The target is a bacterial protein containing a thioredoxin-like fold, and the sequence shown may be just one domain of it. Its binding site combines a helix, the neighboring beta strands and nearby loops. The binder is a helical miniprotein of 70 residues.

Target sequence: MKSQTQFYHAGCPVCTSAEKFVAQSLDPARFDVEIVHLGEQGQRIGEAEQRGVQSVPALVLDGQVFHINHGADLSALA

Starting binder sequence: SKELERRVSKFLEEGKKVVWAIDDPEEAARRIEEVARKYGVPKNYLGHLSIAAVQKGNLELALRLIELSQ

Predicted complex (target, then binder):
Amino acid sequence: MKSQTQFYHAGCPVCTSAEKFVAQSLDPARFDVEIVHLGEQGQRIGEAEQRGVQSVPALVLDGQVFHINHGADLSALA
Amino acid sequence: SKELERRVSKFLEEGKKVVWAIDDPEEAARRIEEVARKYGVPKNYLGHLSIAAVQKGNLELALRLIELSQ
Repeated sequence: MKSQTQFYHAGCPVCTSAEKFVAQSLDPARFDVEIVHLGEQGQRIGEAEQRGVQSVPALVLDGQVFHINHGADLSALA
Repeated sequence: SKELERRVSKFLEEGKKVVWAIDDPEEAARRIEEVARKYGVPKNYLGHLSIAAVQKGNLELALRLIELSQ
């Protein structure tokens, strides 16, 4: 059973490098990764907040949040 | 910058090898900090390697790298 994973980003430089590393590092046979661009899909900011995301880039793995770097606070995107 | 991108790419490549080679989270984190210093990469990029730690299944290392990246 694959781990349910969301990767939230907003297209900032640290977000772009993190997204590339996600694609290179997480095995799609083990992780079901949904890439969410909050700059393009601003309507999903509330979803990210409900999952505990405070800033992007962030990886959410089975409900656990990893704030990978700090490109932008979610409050700055709203 | 393209220079920072090049150093970050080298850091991530070498750091991923450390993640795979060293199971002890404290030892791996120390070595990753050394690699970041070697390539002149700001500490916030230690958080990127948490992705590799997740793939390895070393979640303690993943959380430690995020803490160090703050």

The target's helix presents V14, S17, A18, K20, F21, V22, Q24 and S25. Its strands contribute F31, L59, L61, Q64, F66 and H67, while its loops add L26, R30, I68 and N69. The binder lays its third helix across this surface, with its first helix beside target F21 and its fourth over target F66.

All structures and binding effects here are computed, and none has been tested by experiment. Each candidate is built from, and compared with, the best design so far, called the parent sequence.

The first candidate carries H48F, in the binder's third helix, and is predicted to diminish binding greatly. The histidine sits among target V14, S17, A18, I68 and N69, making hydrogen bonds to S17, N69 and the backbone of V14 and A18. Phenylalanine offers a larger ring without the nitrogens that form those bonds, which may be why the model finds no reliable way to dock it. The histidine stays.

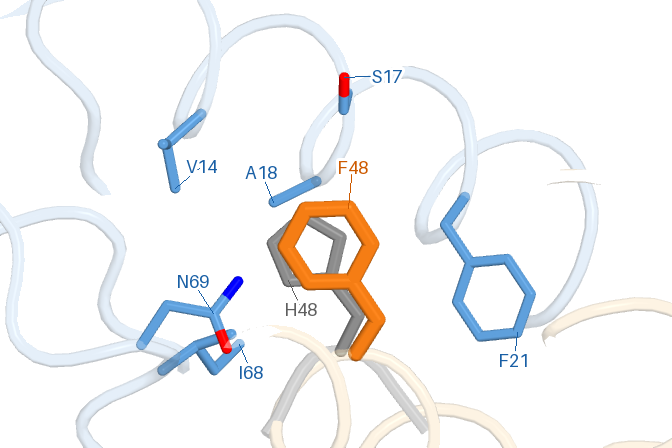
H48F, with the old side chain in gray, the new one in orange, and target V14, S17, A18, F21, I68 and N69 in blue. Only one of the repeated predictions is pictured each time, with dashes for its possible hydrogen bonds; the discussion ignores those that don't recur across predictions.

Pairing L12E in the first helix with Q70V at the binder's C-terminus gives a large predicted loss. Binder L12 rests against target F21, whereas Q70 only grazes target H67. The candidate's placement on the target is uncertain. Putting a negative charge against an aromatic ring is a plausible cause, but the two changes cannot be judged separately, and neither is kept.

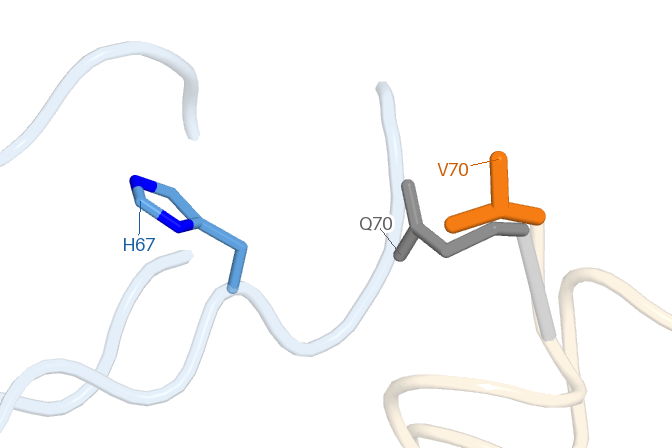
Q70V near target H67, with the candidate superimposed on the parent's pose.

Q55G, at the end of the third helix, is predicted to boost binding. The glutamine lies against target S25 and L26 and hydrogen-bonds to the backbone of D27. Glycine gives these up but retains the bond from its own backbone to target R30. Nearby, binder I51 now reaches target A18 and binder V54 meets target L59 and L61, although binder H48 loses its bond to target N69. Removing the side chain may let the helix settle more closely onto the hydrophobic surface. This candidate becomes the parent sequence.

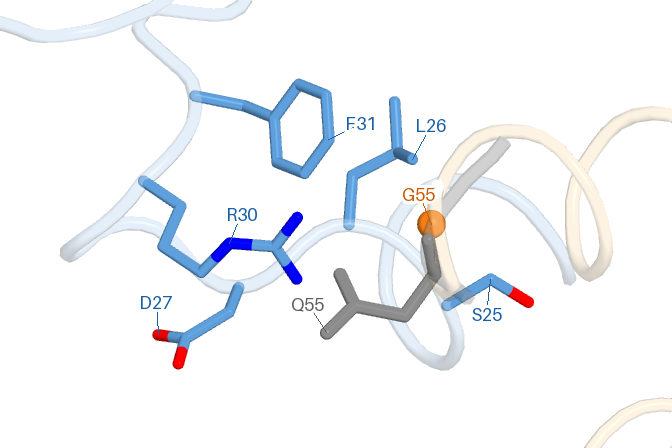
Q55G beside target S25, L26, D27, R30 and F31.

With G47Y, also in the third helix, predicted binding falls sharply. The glycine makes only glancing contact with target I68 and N69, and the tyrosine version has no dependable bound structure. The helix probably passes too close to the target here to accommodate a large ring, so the glycine is retained.

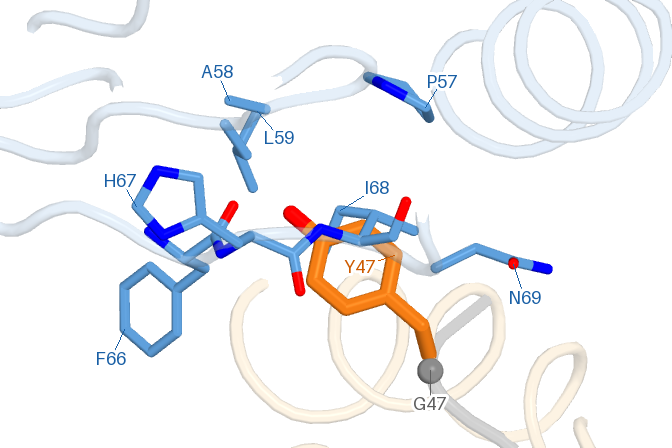
G47Y overlaid on the parent's pose, among target residues including L59, F66, I68 and N69.

The next change, L63R in the fourth helix, brings a predicted gain. Leucine contacts target F66, and arginine preserves that contact while adding a hydrogen bond to target Q64. The bond between binder H48 and target N69 also returns. Arginine seems suited to this spot because its hydrocarbon stem can cover a ring while its tip reaches a polar neighbor. L63R joins Q55G in the parent sequence.

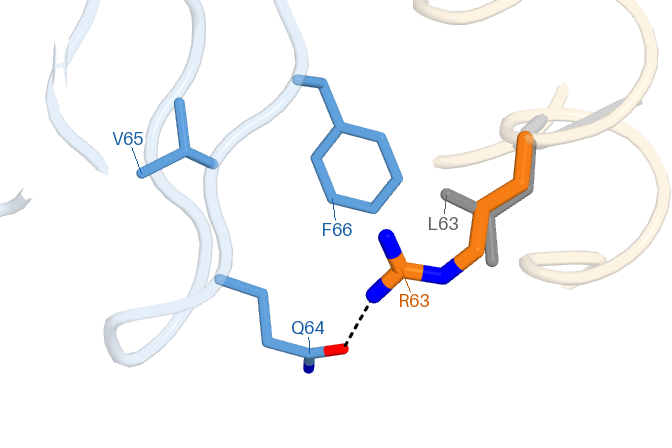
L63R alongside target Q64, V65 and F66.

H48I is predicted to diminish binding. Isoleucine touches target V14, A18 and F21, but cannot reproduce the histidine's hydrogen bonds to S17, N69 and the V14 backbone. One turn away, binder N44 also loses packing and a hydrogen bond with target N69. Hydrophobic contact appears to be a poor exchange for this polar network, and the change is dropped.

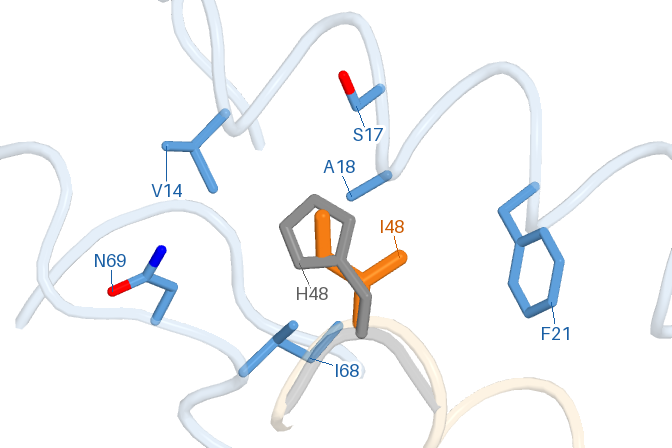
H48I among target V14, S17, A18, F21, I68 and N69.

Near the start of the third helix, N44E produces a predicted loss. The asparagine hydrogen-bonds to target N69 through both its side chain and its backbone, while glutamate merely rests against it. Binder Y45 and H48 also lose their packing with target V14, and H48 no longer bonds to target N69. The longer, charged side chain may unsettle this end of the helix. The parent sequence keeps N44.

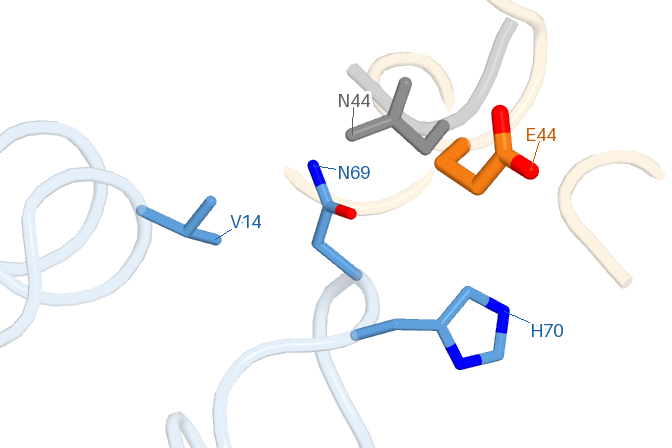
N44E with target V14, N69 and H70.

G55K is predicted to diminish binding substantially. Glycine engages target R30 through its backbone alone, and with lysine in its place the binder cannot be positioned with confidence. Glycine thus outperforms both glutamine and lysine, suggesting that a long side chain gets in the way. A positive charge near target R30 could add to the difficulty. Glycine remains.

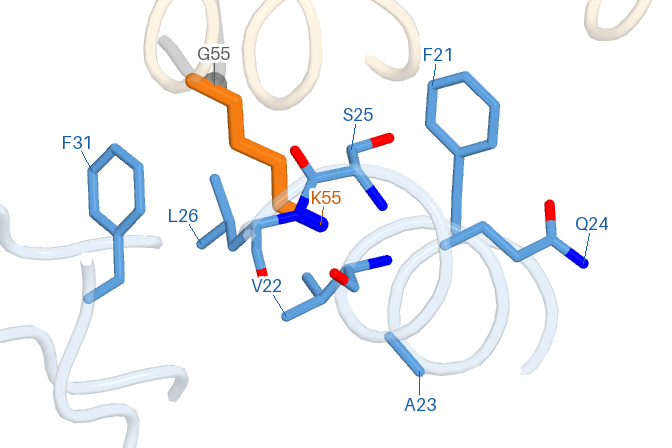
G55K superimposed on the parent's pose, near target F21 through L26 and F31.

Together, S9D in the first helix and V54I in the third are predicted to boost binding. The serine has no consistent partner, whereas aspartate forms a salt bridge with target K20. At binder position 54, isoleucine keeps valine's contacts with target L61 and F66 but loses target L59, and nearby binder I51 picks up target L26. The charge pair, the adjusted packing or both could be responsible. Both changes enter the parent sequence.

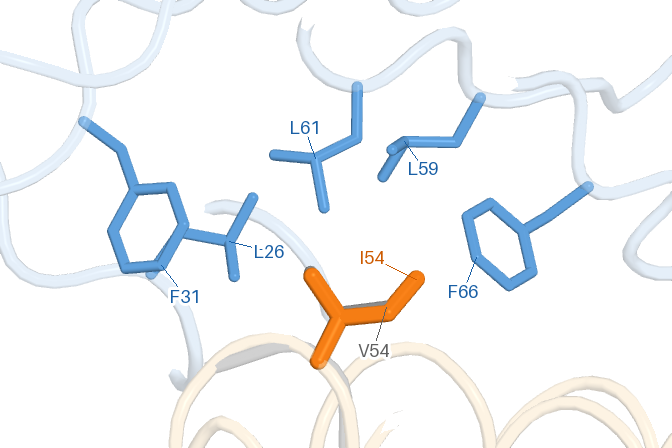
V54I with target L26, F31, L59, L61 and F66.

D9E leaves predicted binding essentially unchanged. Glutamate forms the same salt bridge with target K20 as aspartate does, and the flexible lysine can presumably adapt to an acid that is one carbon longer. With no clear advantage to switching, D9 stays.

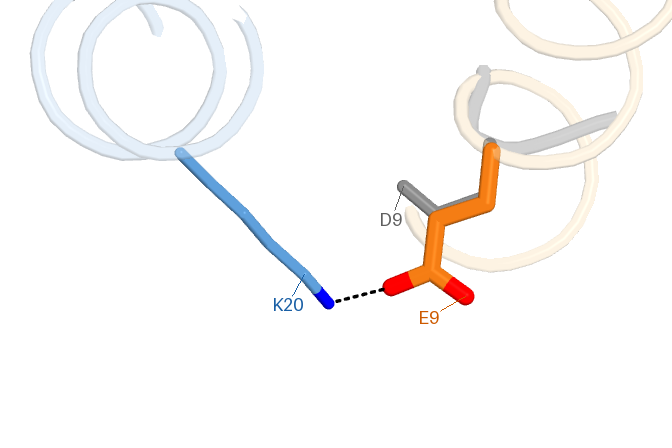
D9E opposite target K20.

Combining H48I with I54V leads to a large predicted loss. Isoleucine at binder position 48 contacts target V14 and I68 without any of histidine's hydrogen bonds. The valine touches target L26, F31, L59 and L61 but leaves F66. Binder D9 also loses its salt bridge, and binder N44 loses packing and a hydrogen bond with target N69. H48I has already been unfavorable alone, though this pairing cannot reveal each change's share. Neither is carried forward.

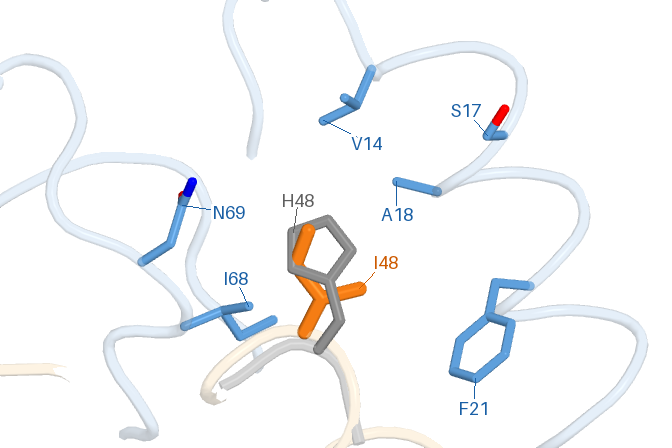
H48I, from the candidate that also carries I54V, with target V14, S17, A18, F21, I68 and N69.

In the fourth helix, I66R is predicted to diminish binding markedly. Isoleucine lies against target F66, but arginine contacts target H67 instead. Binder R63 loses its hydrogen bond to target Q64, and binder L59 parts from target L61. Although arginine is favored one turn earlier, here it gives up the aromatic contact and gains no hydrogen bond, perhaps shifting the helix as well. The isoleucine is kept.

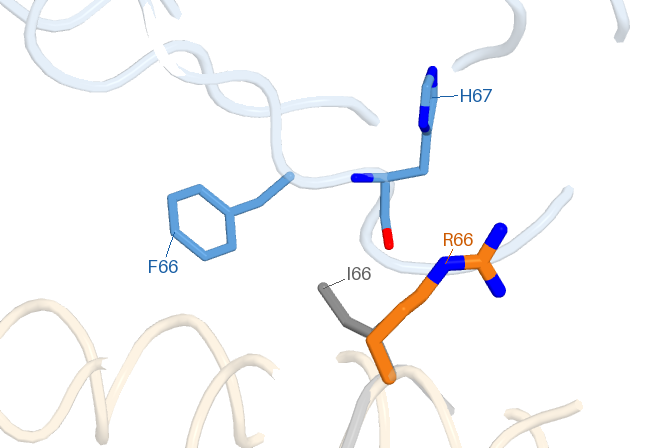
I66R next to target F66 and H67.

A candidate with K16E in the first helix and I54V in the third shows a large predicted loss. Both lysine and glutamate touch target F21, but a hydrogen bond to the backbone of target Q24 is exchanged for one to S25. The valine keeps target L61 and F66 and adds F31 and L59. Meanwhile, the salt bridge from binder D9 to target K20 disappears. The charge reversal may disturb how the first helix sits, though its effect cannot be separated from the valine's. Both changes are discarded.

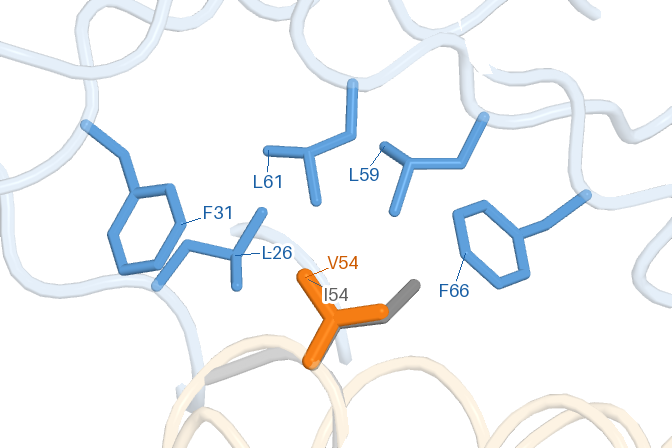
I54V amid target L26, F31, L59, L61 and F66.

H48I alone, now in the parent sequence containing D9 and I54, is predicted to diminish binding greatly. The isoleucine fits against target V14, S17, A18 and F21, yet the histidine's hydrogen bonds are gone, and binder N44 again loses packing and a bond with target N69. This change is therefore enough for a large predicted loss even without I54V, and the histidine stays.

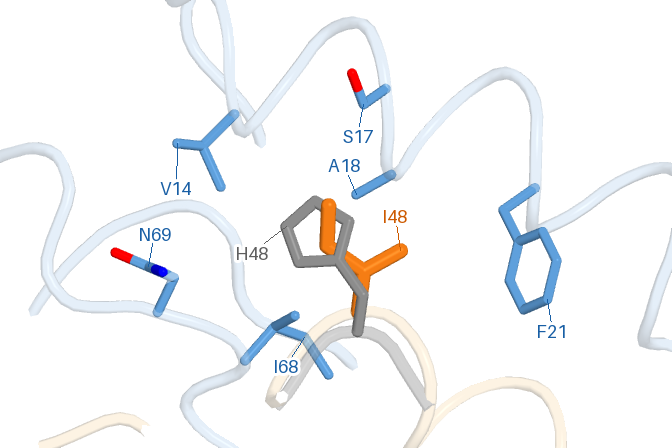
H48I as a single change, with target V14, S17, A18, F21, I68 and N69.

Making I51V in the third helix along with L59M in the fourth results in a predicted loss. The smaller valine still reaches target V22, L26 and I68, but no longer A18 or F21. Methionine keeps leucine's contact with target L61 and extends to target F66, while binder A62 and I66 lose touch with that ring. Thinner packing at the center or displacement of the fourth helix could explain the result. Neither change is adopted.

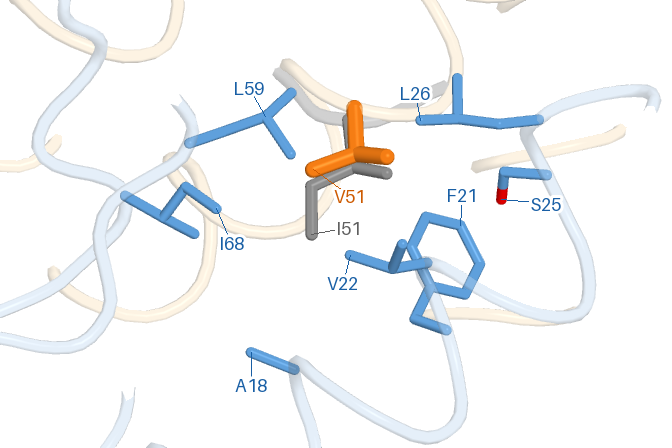
I51V surrounded by target residues including A18, F21, V22, L26 and I68.

For L49K in the third helix plus R63K in the fourth, the predicted loss is large. Lysine at binder position 49 still meets target F21, but brings a charge to a hydrophobic patch, and binder K16 loses contact with the same ring. At binder position 63, lysine only brushes target Q64 and F66, giving up arginine's hydrogen bond and packing. Either change could be costly, and the parent sequence stands.

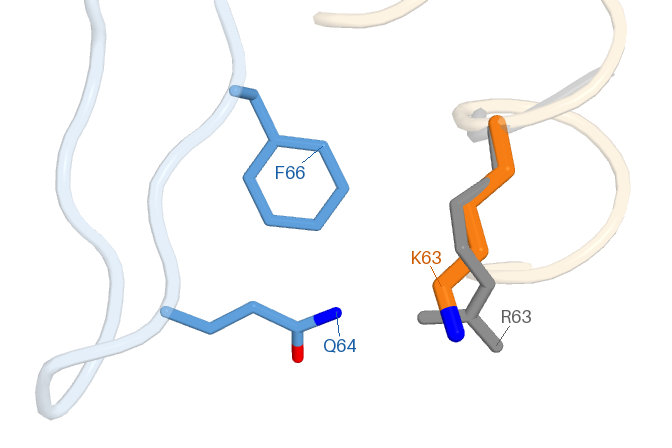
R63K near target Q64 and F66.

L12I, in the first helix, is predicted to diminish binding. Both side chains contact target F21, so the direct contacts do not explain the difference. Elsewhere, hydrogen bonds from binder K16 and H48 to the target backbone at Q24 and A18, respectively, are lost. Isoleucine branches closer to the backbone and may nudge its neighbors out of position. Leucine is retained.

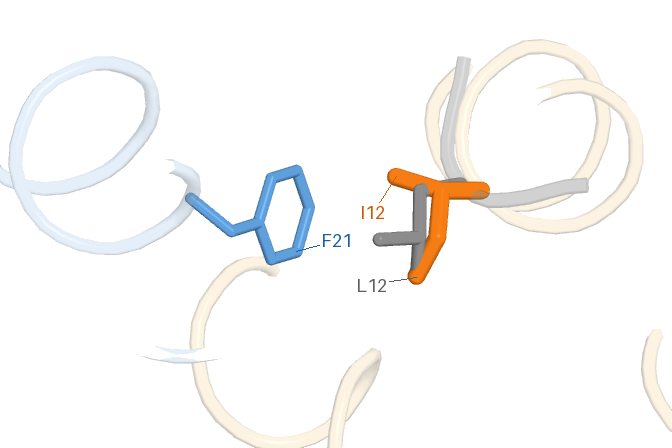
L12I against target F21.

The best design overall carries S9D, V54I, Q55G and L63R. It shows a large predicted gain over the starting binder, and its interface is modeled with confidence.

Final binder sequence: SKELERRVDKFLEEGKKVVWAIDDPEEAARRIEEVARKYGVPKNYLGHLSIAAIGKGNLELARRLIELSQ

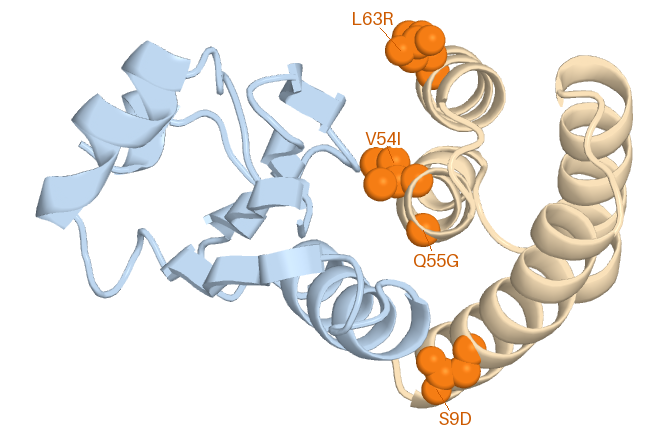
The final complex, with the target in pale blue, the binder in pale orange, and side chains that differ from the start as orange spheres.

For this target, the predictions favor a polar anchor beside a broad hydrophobic surface. The anchor is binder H48, bonding to target S17, N69 and the helix backbone, supported by an asparagine at binder position 44. The hydrophobic surface centers on two target rings. Target F21 is covered by binder L12, L49, I51 and A52, with K16 alongside, while target F66 and neighboring L61 are covered by binder I54, L59, A62 and I66. Around the edges, the favored design places arginine at binder position 63 to reach target Q64, and an acid at position 9 opposite target K20. Aspartate and glutamate serve about equally there, although the acid's benefit is never separated from that of V54I.

The predictions also favor leaving room, with glycine at binder positions 47 and 55, and keeping leucine over isoleucine at position 12. They argue against replacing the anchoring histidine with a hydrophobic residue, putting glutamate at binder position 44, or introducing charge beside the target's aromatic rings without a polar partner to receive it.